# Antibody Fv variants against a Methylobacterium helix-turn-helix regulator

A tryptophan in a loop just ahead of a helix marks the site that this antibody Fv was modelled against. The target was a helix-turn-helix transcriptional regulator from an unclassified Methylobacterium, possibly one domain of the full protein. Every effect described here comes from a prediction, and the structures too were computed rather than measured.

Target sequence: MITPAQCRAARALLDWSREQLATAARIGLRTLVDFERGARDPHHATLEAIERALGEAGVTTDLSKGNGLGVRLIGVDPALQEHVE

Starting Fv: VH: EVQLQESGPSLVKPSQTLSLTCSVTGDSVSDRSWSWIRKFPGNKLEYMGYIDDEGSTNYHPSLKSRISITRDTSKNQYYLQLNSVTTEDTATYYCARLVGGYWGQGTSVTVSS VL: DIVLTQSPATLSVTPGDSVSLSCRASQSILRILHWYQQKSHESPRLLIKYVTDLESGIPSRFSGSGSGTDFTLSINSVETEDFGMYFCQQDRKKPWTFGGGTKLEIK

A model of the two together, with the target as the first chain:
Amino acid sequence: MITPAQCRAARALLDWSREQLATAARIGLRTLVDFERGARDPHHATLEAIERALGEAGVTTDLSKGNGLGVRLIGVDPALQEHVE
Amino acid sequence: EVQLQESGPSLVKPSQTLSLTCSVTGDSVSDRSWSWIRKFPGNKLEYMGYIDDEGSTNYHPSLKSRISITRDTSKNQYYLQLNSVTTEDTATYYCARLVGGYWGQGTSVTVSS
Amino acid sequence: DIVLTQSPATLSVTPGDSVSLSCRASQSILRILHWYQQKSHESPRLLIKYVTDLESGIPSRFSGSGSGTDFTLSINSVETEDFGMYFCQQDRKKPWTFGGGTKLEIK
């Protein structure tokens, strides 16, 4: 499950505003703002929509190796690869 | 109904600063993200940058040294400054809400001696 | 920079025809591609987000397809109000770029 910190980091890797992510995920901007601020636990479907939208943009929460909370840009252009702590 | 309207000079001399205002009605500037786009002669569009709902900016890399996008939430306006203009900056300038659903009418700016 | 190449530059059709407009990216932009319409003396209008997602109020005769580098805007049965310029735009990689446009005009 994506965390608020992972979501903020993923947007930074894409150079996306909250508005772009909310549009891509087909969720309300306020829903995304509240999630990122930790103000409310969103529905599971909302978290899935955010993860799907980020995945379609080439960003994943790298859980395949049991590493936990990182994010990774998996695009086709090595010049776009960045790290987020 | 969300409406955006650009205002500013139509003629600017080379080396001066181009300053434009976007006045927003029907929406709060503090609650959304707002962009500037320009259309050159010959129908080429360029995405110049935006200011997000937190007041952070993102600029086209080639403009980063000369561009500033700011906002005044009490006036419900946001602004473009483009420093050190040349004739290559002659274009129609648009303000728009980010993710493209609402645009201003556009304002034509000529950079000429 | 990611170059978006639109073809054809001009497409002349009669109302009622169905048409396809091409946008090709110089490198993969996945599905991060949007379509705009601009009629004479008007501002651009968003038609489609993320290849396939129609903006509210856009007629269903507009549709989009593609992924990676090859994208298509389709208009089923062109109406007289559809004539104008069409631009694709990507925001996958900075600088965010527009295509050069396709002019849809009456034959």

Residues are numbered sequentially along each chain, not by an antibody scheme. Fv residues are labelled heavy or light, and all others belong to the target. Each variant was built on, and compared with, the working design, the best one up to that point.

## Light D53E

Light Asp53, in CDR-L2, formed a salt bridge with Arg26 in a target loop. The variant ranked better and became the working design. Glutamate kept the bridge, and its extra methylene probably let it reach the arginine more comfortably.

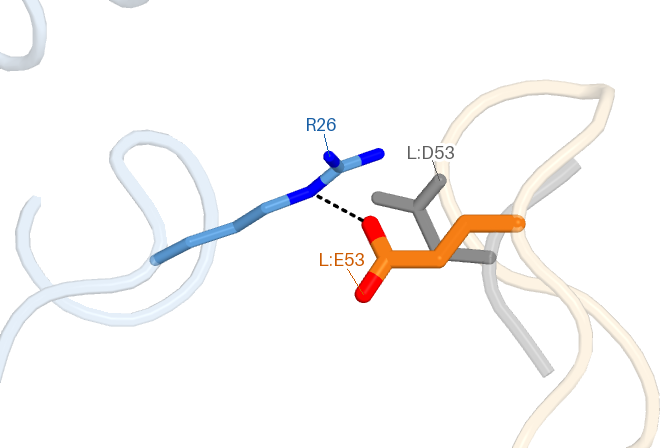
Light D53E beside target Arg26, with the old side chain gray, the new one orange and target residues blue. The close-ups each come from a single predicted structure, whose polar contacts are dashed; the description keeps to bonds found in a majority of the models.

## Heavy N58H + heavy V99Y + light K94E

Heavy Asn58 (CDR-H2) grazed Asp15, light Lys94 (CDR-L3) rested on it, and heavy Val99 (CDR-H3) lay against Glu19, Gln20 and Thr23. Together the substitutions ranked far worse, and the complex could not be modelled with confidence. Glutamate may have repelled Asp15, or tyrosine crowded the helix, but neither was tested alone.

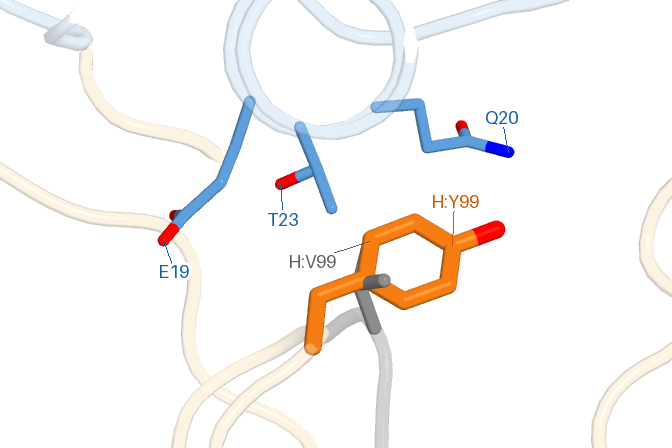
Heavy V99Y with target Glu19, Gln20 and Thr23.

## Heavy L98R

Heavy Leu98, in CDR-H3, sat against Gln20. With arginine there, the Fv was predicted to bind far worse. No reliable pose emerged, so one can only infer that a long, charged side chain was hard to fit into the middle of the interface.

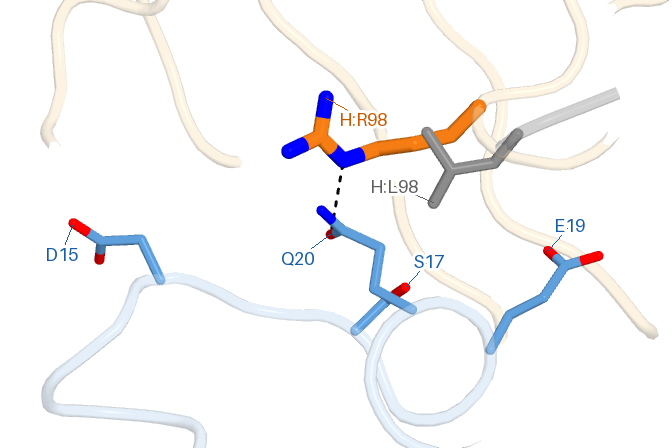
Heavy L98R with target Asp15, Ser17, Glu19 and Gln20.

## Heavy R32H

Heavy Arg32, in CDR-H1, made a salt bridge with Glu19 and lay against both it and Leu29. Histidine left the ranking about unchanged and was not kept. It touched Glu19 and hydrogen-bonded to it, which apparently served as well as the bridge.

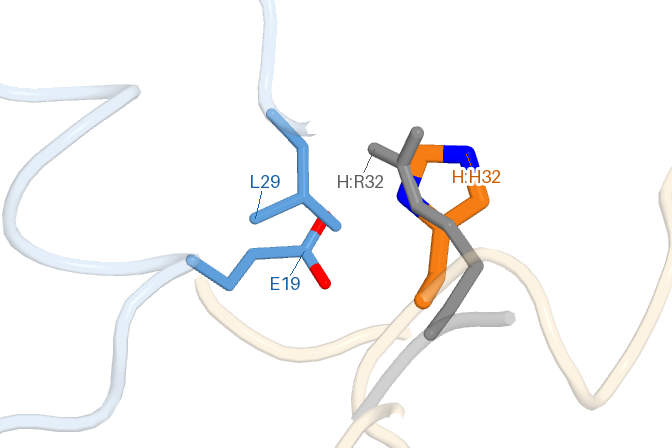
Heavy R32H near target Glu19 and Leu29.

## Heavy R32Y

Tyrosine next replaced heavy Arg32, the partner of Glu19 and Leu29. This variant underperformed in silico. The ring touched both residues but made no polar bond to Glu19, a likely cost that a new salt bridge between heavy Glu54 and Arg37 did not offset.

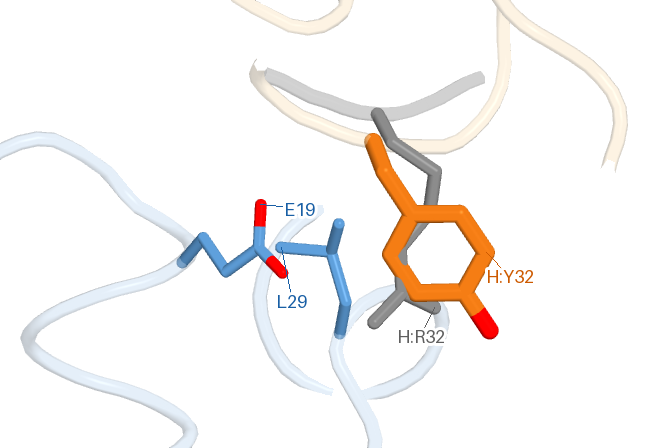
Heavy R32Y near target Glu19 and Leu29.

## Heavy Y50V

Heavy Tyr50, in CDR-H2, leaned on Ser17. The valine variant was expected to be a much weaker binder. Valine had no lasting contact with the target, and although light Lys94 gained a salt bridge with Asp15, heavy Leu98 lost Gln20 and light Tyr50 lost Thr23. Among these neighbours, the ring may have been needed to cover Ser17 and steady the surrounding contacts.

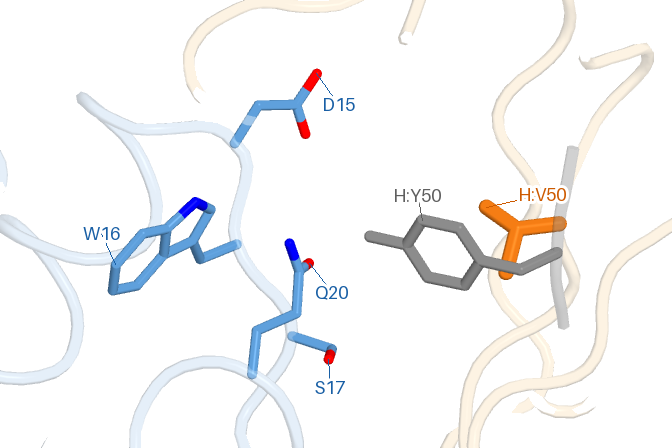
Heavy Y50V with target Asp15, Trp16, Ser17 and Gln20.

## Light L30W

Light Leu30, in CDR-L1, touched only Ala57. Tryptophan outperformed it in silico and entered the working design. The indole spread over Ala57, Gly58, Ile74, Val76, Asp77 and Pro78, and covering this largely nonpolar patch probably explains the gain.

Light Ser28 also gained a hydrogen bond to Asp77, and heavy Asp52 a salt bridge with Arg18. Heavy Leu98 shifted from Gln20 to Glu19, which heavy Val99 no longer touched.

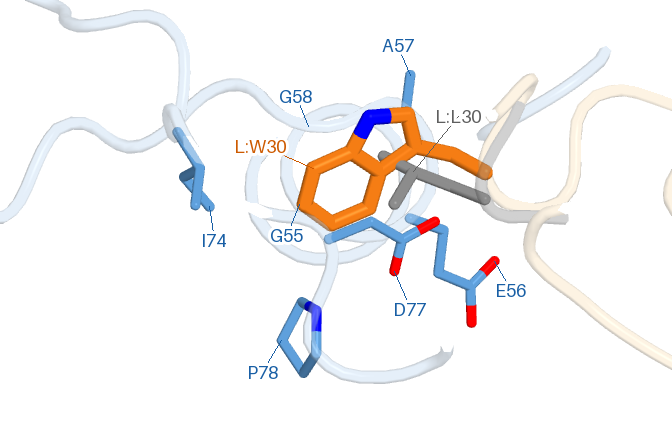
Light L30W with target Ala57, Gly58, Ile74, Asp77, Pro78 and nearby residues.

## Heavy E54D + light S28N + light Y50K

Heavy Glu54 (CDR-H2) formed a salt bridge with Arg18, and light Ser28 (CDR-L1) hydrogen-bonded to Asp77. Light Tyr50 (CDR-L2) lay over Thr23 and Ala24 and hydrogen-bonded to the Gln20 backbone. The combination ranked far worse, with no dependable placement on the target. Losing the ring was the most drastic chemical change, but this variant could not apportion the damage.

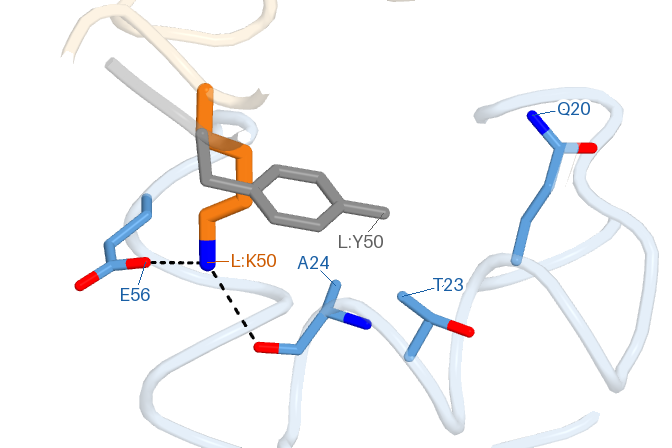
Light Y50K with target Gln20, Thr23, Ala24 and Glu56.

## Heavy R32D

Aspartate replaced heavy Arg32, which bridged to Glu19 in the working design. Predicted binding was far worse. The new carboxylate sat close to that of Glu19, making repulsion the likely cause. The heavy Asp52 bridge to Arg18 and a backbone hydrogen bond between light Asp91 and Gln20 also disappeared.

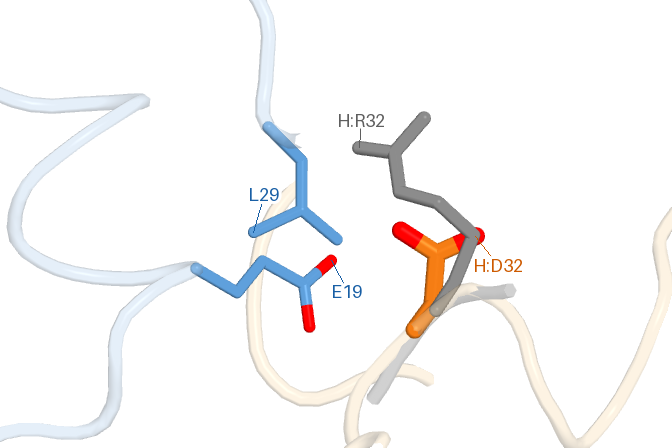
Heavy R32D near target Glu19 and Leu29.

## Heavy R32H + light W30G + light E53G

Heavy Arg32 paired with Glu19, light Trp30 covered the patch around Ala57, and light Glu53 paired with Arg26. The variant underperformed badly in silico and yielded no trustworthy pose. Since heavy R32H alone had been neutral earlier, suspicion fell on the glycines, which removed a broad contact surface and a salt bridge and may have loosened their loops.

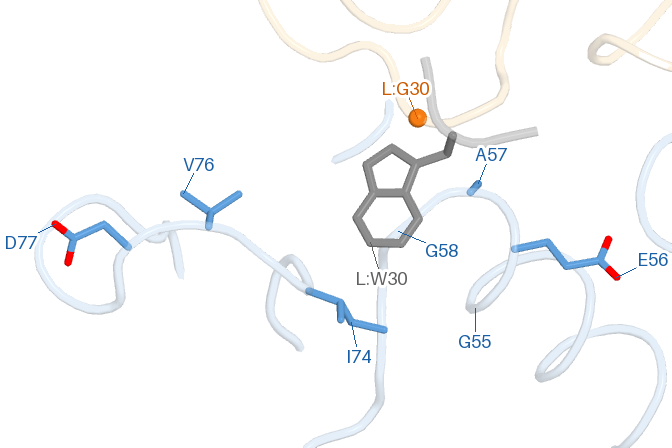
Light W30G with target Ala57, Gly58, Ile74, Val76 and nearby residues.

## Light Y50K

This time lysine alone replaced light Tyr50, the ring contacting Gln20, Thr23 and Ala24. The result ranked far worse. Lysine touched Ala24, hydrogen-bonded to its backbone and formed a salt bridge with Glu56, but gave up Gln20 and Thr23. Heavy Leu98, light Asp91 and light Lys94 lost interactions too.

A new charge pair was evidently no substitute for a flat ring on the helix. This substitution could by itself account for the earlier combination that contained it.

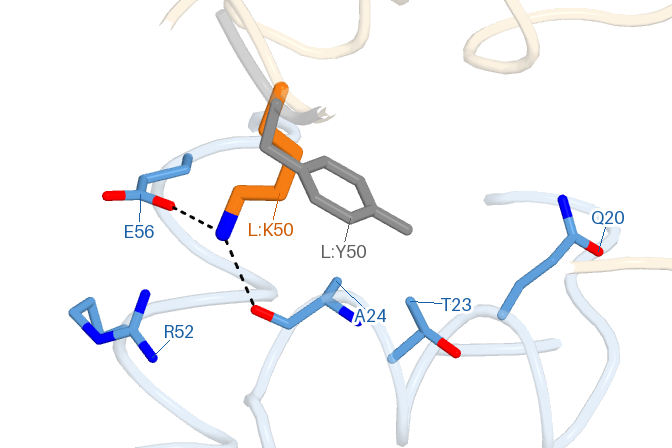
Light Y50K with target Gln20, Thr23, Ala24, Arg52 and Glu56.

## Heavy D53K + heavy E54Y + light D91M

Heavy Asp53 and Glu54, in CDR-H2, both formed salt bridges with Arg18, and heavy Asp53 also touched Leu29. Light Asp91, in CDR-L3, hydrogen-bonded to Trp16 and Gln20. A far weaker binder was predicted, and its position on the target was uncertain. Lysine may have repelled Arg18, and methionine could not reproduce the side-chain hydrogen bond to Gln20, but their effects were not separated.

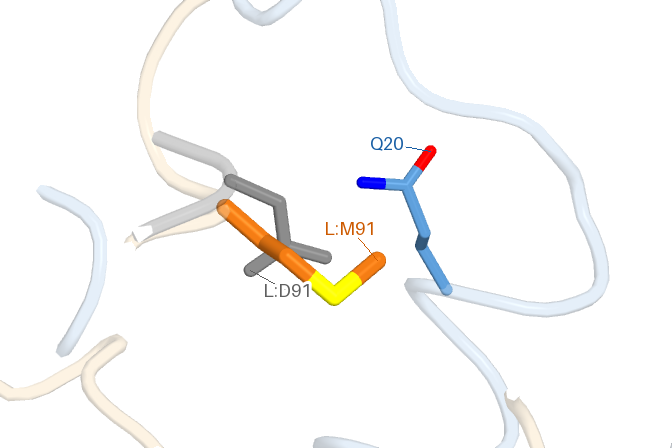
Light D91M beside target Gln20, with the variant laid onto the earlier design's pose.

## Light Y50D

Aspartate was tried in place of light Tyr50 and its contacts with Gln20, Thr23 and Ala24. It ranked far worse, leaving no convincing model of the complex. With both charges faring poorly, the position probably depended on tyrosine's broad surface and its hydrogen bond to the backbone.

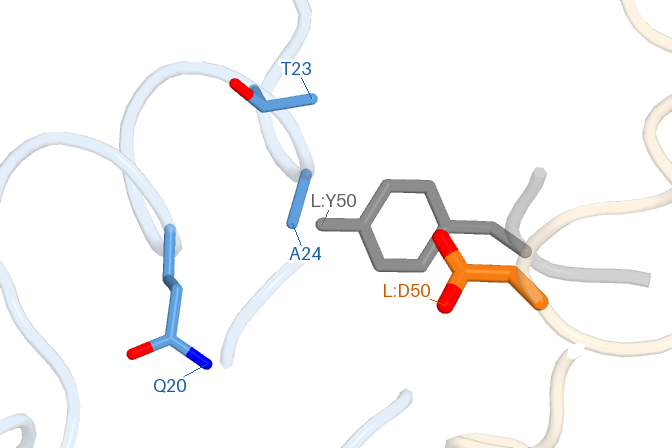
Light Y50D with target Gln20, Thr23 and Ala24.

## Heavy R32K

Lysine replaced heavy Arg32, the salt-bridge partner of Glu19. The variant was predicted to bind about as well, and the working design stayed. Lysine lay against Glu19 and Leu29 without forming the bridge, but heavy Arg97 took it over amid several other shifts. Giving Glu19 a polar partner seemed to matter more than which residue supplied it.

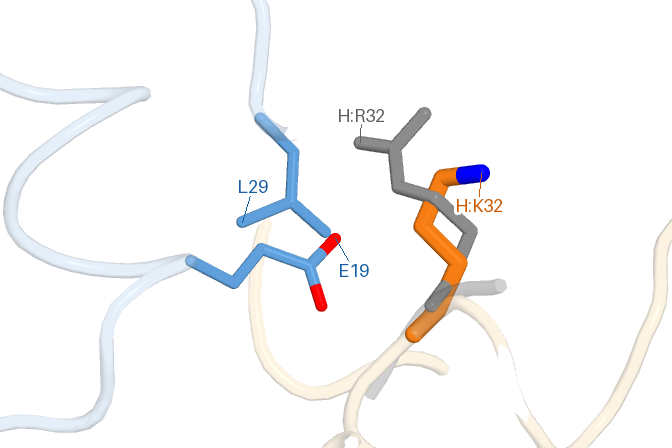
Heavy R32K near target Glu19 and Leu29.

## Heavy Y50M + heavy L98Q + heavy V99M

Heavy Tyr50 touched Ser17, heavy Leu98 touched Glu19, and heavy Val99 touched Gln20 and Thr23. This variant was expected to be a stronger binder and became the working design.

Heavy Met50 only brushed Ser17, while heavy Gln98 hydrogen-bonded to Ser17 and Gln20, and heavy Met99 spanned Glu19, Gln20 and Thr23. Heavy Asn58 and light Trp96 gained contacts with Asp15, though the salt bridges of heavy Asp52 and light Lys94 and the light Asp91 backbone bond to Gln20 were lost. A neutral amide plausibly suited these polar residues, and flexible methionine the helix surface, but the credit belongs to the set.

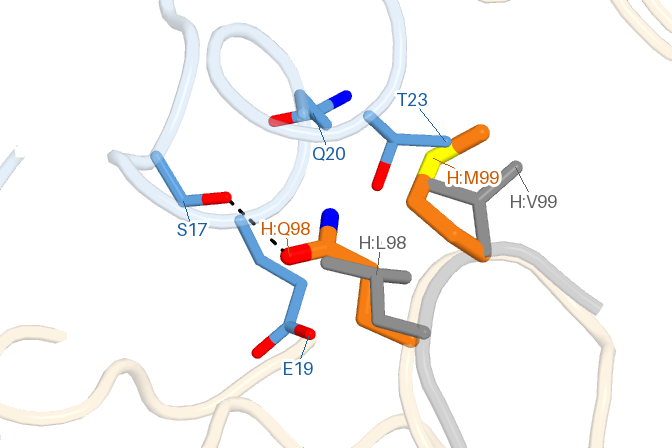
Heavy L98Q and V99M with target Ser17, Glu19, Gln20 and Thr23.

## Heavy M50T

Heavy Met50 had only a glancing contact with Ser17. Threonine ranked about the same and was not adopted. It made no persistent target contact, just like the similarly sized valine that had cost so much earlier. Perhaps heavy Gln98, now engaging Ser17, had made a large side chain here unnecessary.

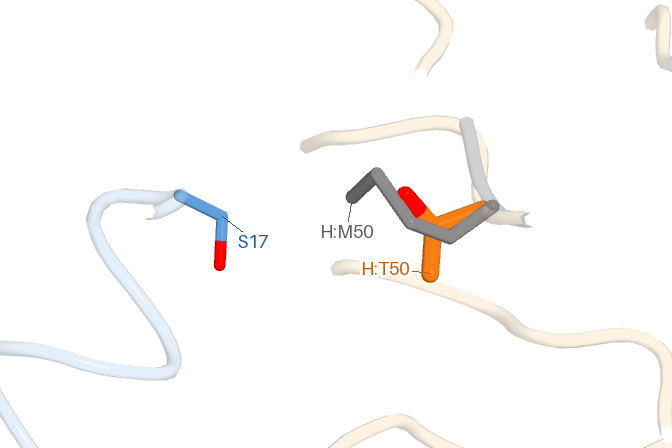
Heavy M50T beside target Ser17.

## Heavy E54G

Heavy Glu54 lay against Arg18 and formed a salt bridge with it. Glycine made little difference to predicted binding, and the working design was retained. The position lost its hold on the target, but heavy Asp53 also paired with Arg18, so the second bridge was probably redundant.

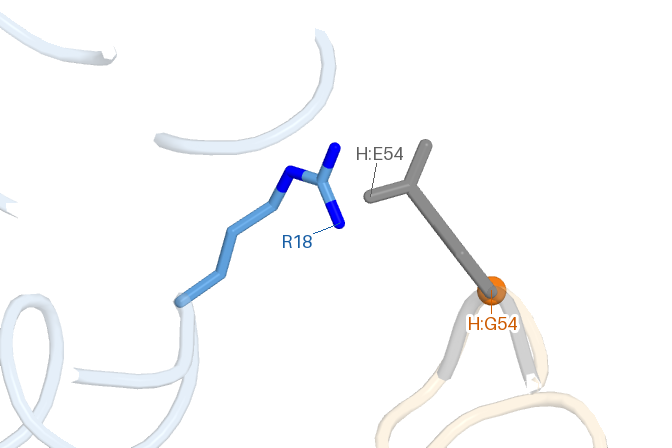
Heavy E54G beside target Arg18.

## The resulting design

The best design carried light D53E + light L30W + heavy Y50M + heavy L98Q + heavy V99M. It ranked far better than the starting Fv, and its interface was predicted with confidence.

Final Fv: VH: EVQLQESGPSLVKPSQTLSLTCSVTGDSVSDRSWSWIRKFPGNKLEYMGMIDDEGSTNYHPSLKSRISITRDTSKNQYYLQLNSVTTEDTATYYCARQMGGYWGQGTSVTVSS VL: DIVLTQSPATLSVTPGDSVSLSCRASQSIWRILHWYQQKSHESPRLLIKYVTELESGIPSRFSGSGSGTDFTLSINSVETEDFGMYFCQQDRKKPWTFGGGTKLEIK

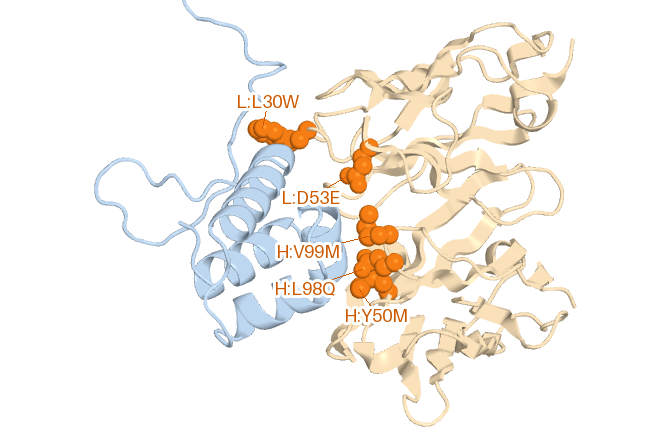
The whole final complex, with the target pale blue, the binder pale orange and side chains that differ from the start as orange spheres.

## What the target wants from a binder

The predictions favored close coverage of the helix carrying Glu19, Gln20, Thr23 and Ala24. That meant tyrosine at light 50 and, as a set with a change at heavy 50, glutamine at heavy 98 and methionine at heavy 99. Light Asp91 supplied hydrogen bonds to Trp16 and Gln20, though it was never tested alone. The patch from Ala57 to Ile74, Val76 and Pro78 rewarded a large aromatic side chain, tryptophan at light 30.

Among the charged residues, Arg26 favored glutamate over aspartate at light 53. Arg18 appeared content with the acid at heavy 53, leaving heavy 54 dispensable. Glu19 was served about equally by designs with arginine, histidine or lysine at heavy 32.

The predictions disfavored an acid at heavy 32 and, less severely, tyrosine. They also argued against lysine or aspartate at light 50, arginine at heavy 98, and stripping light 30 and 53 to glycine together. A small residue at heavy 50 was tolerated only in the design with the remodelled CDR-H3, so that position is best judged together with its neighbours.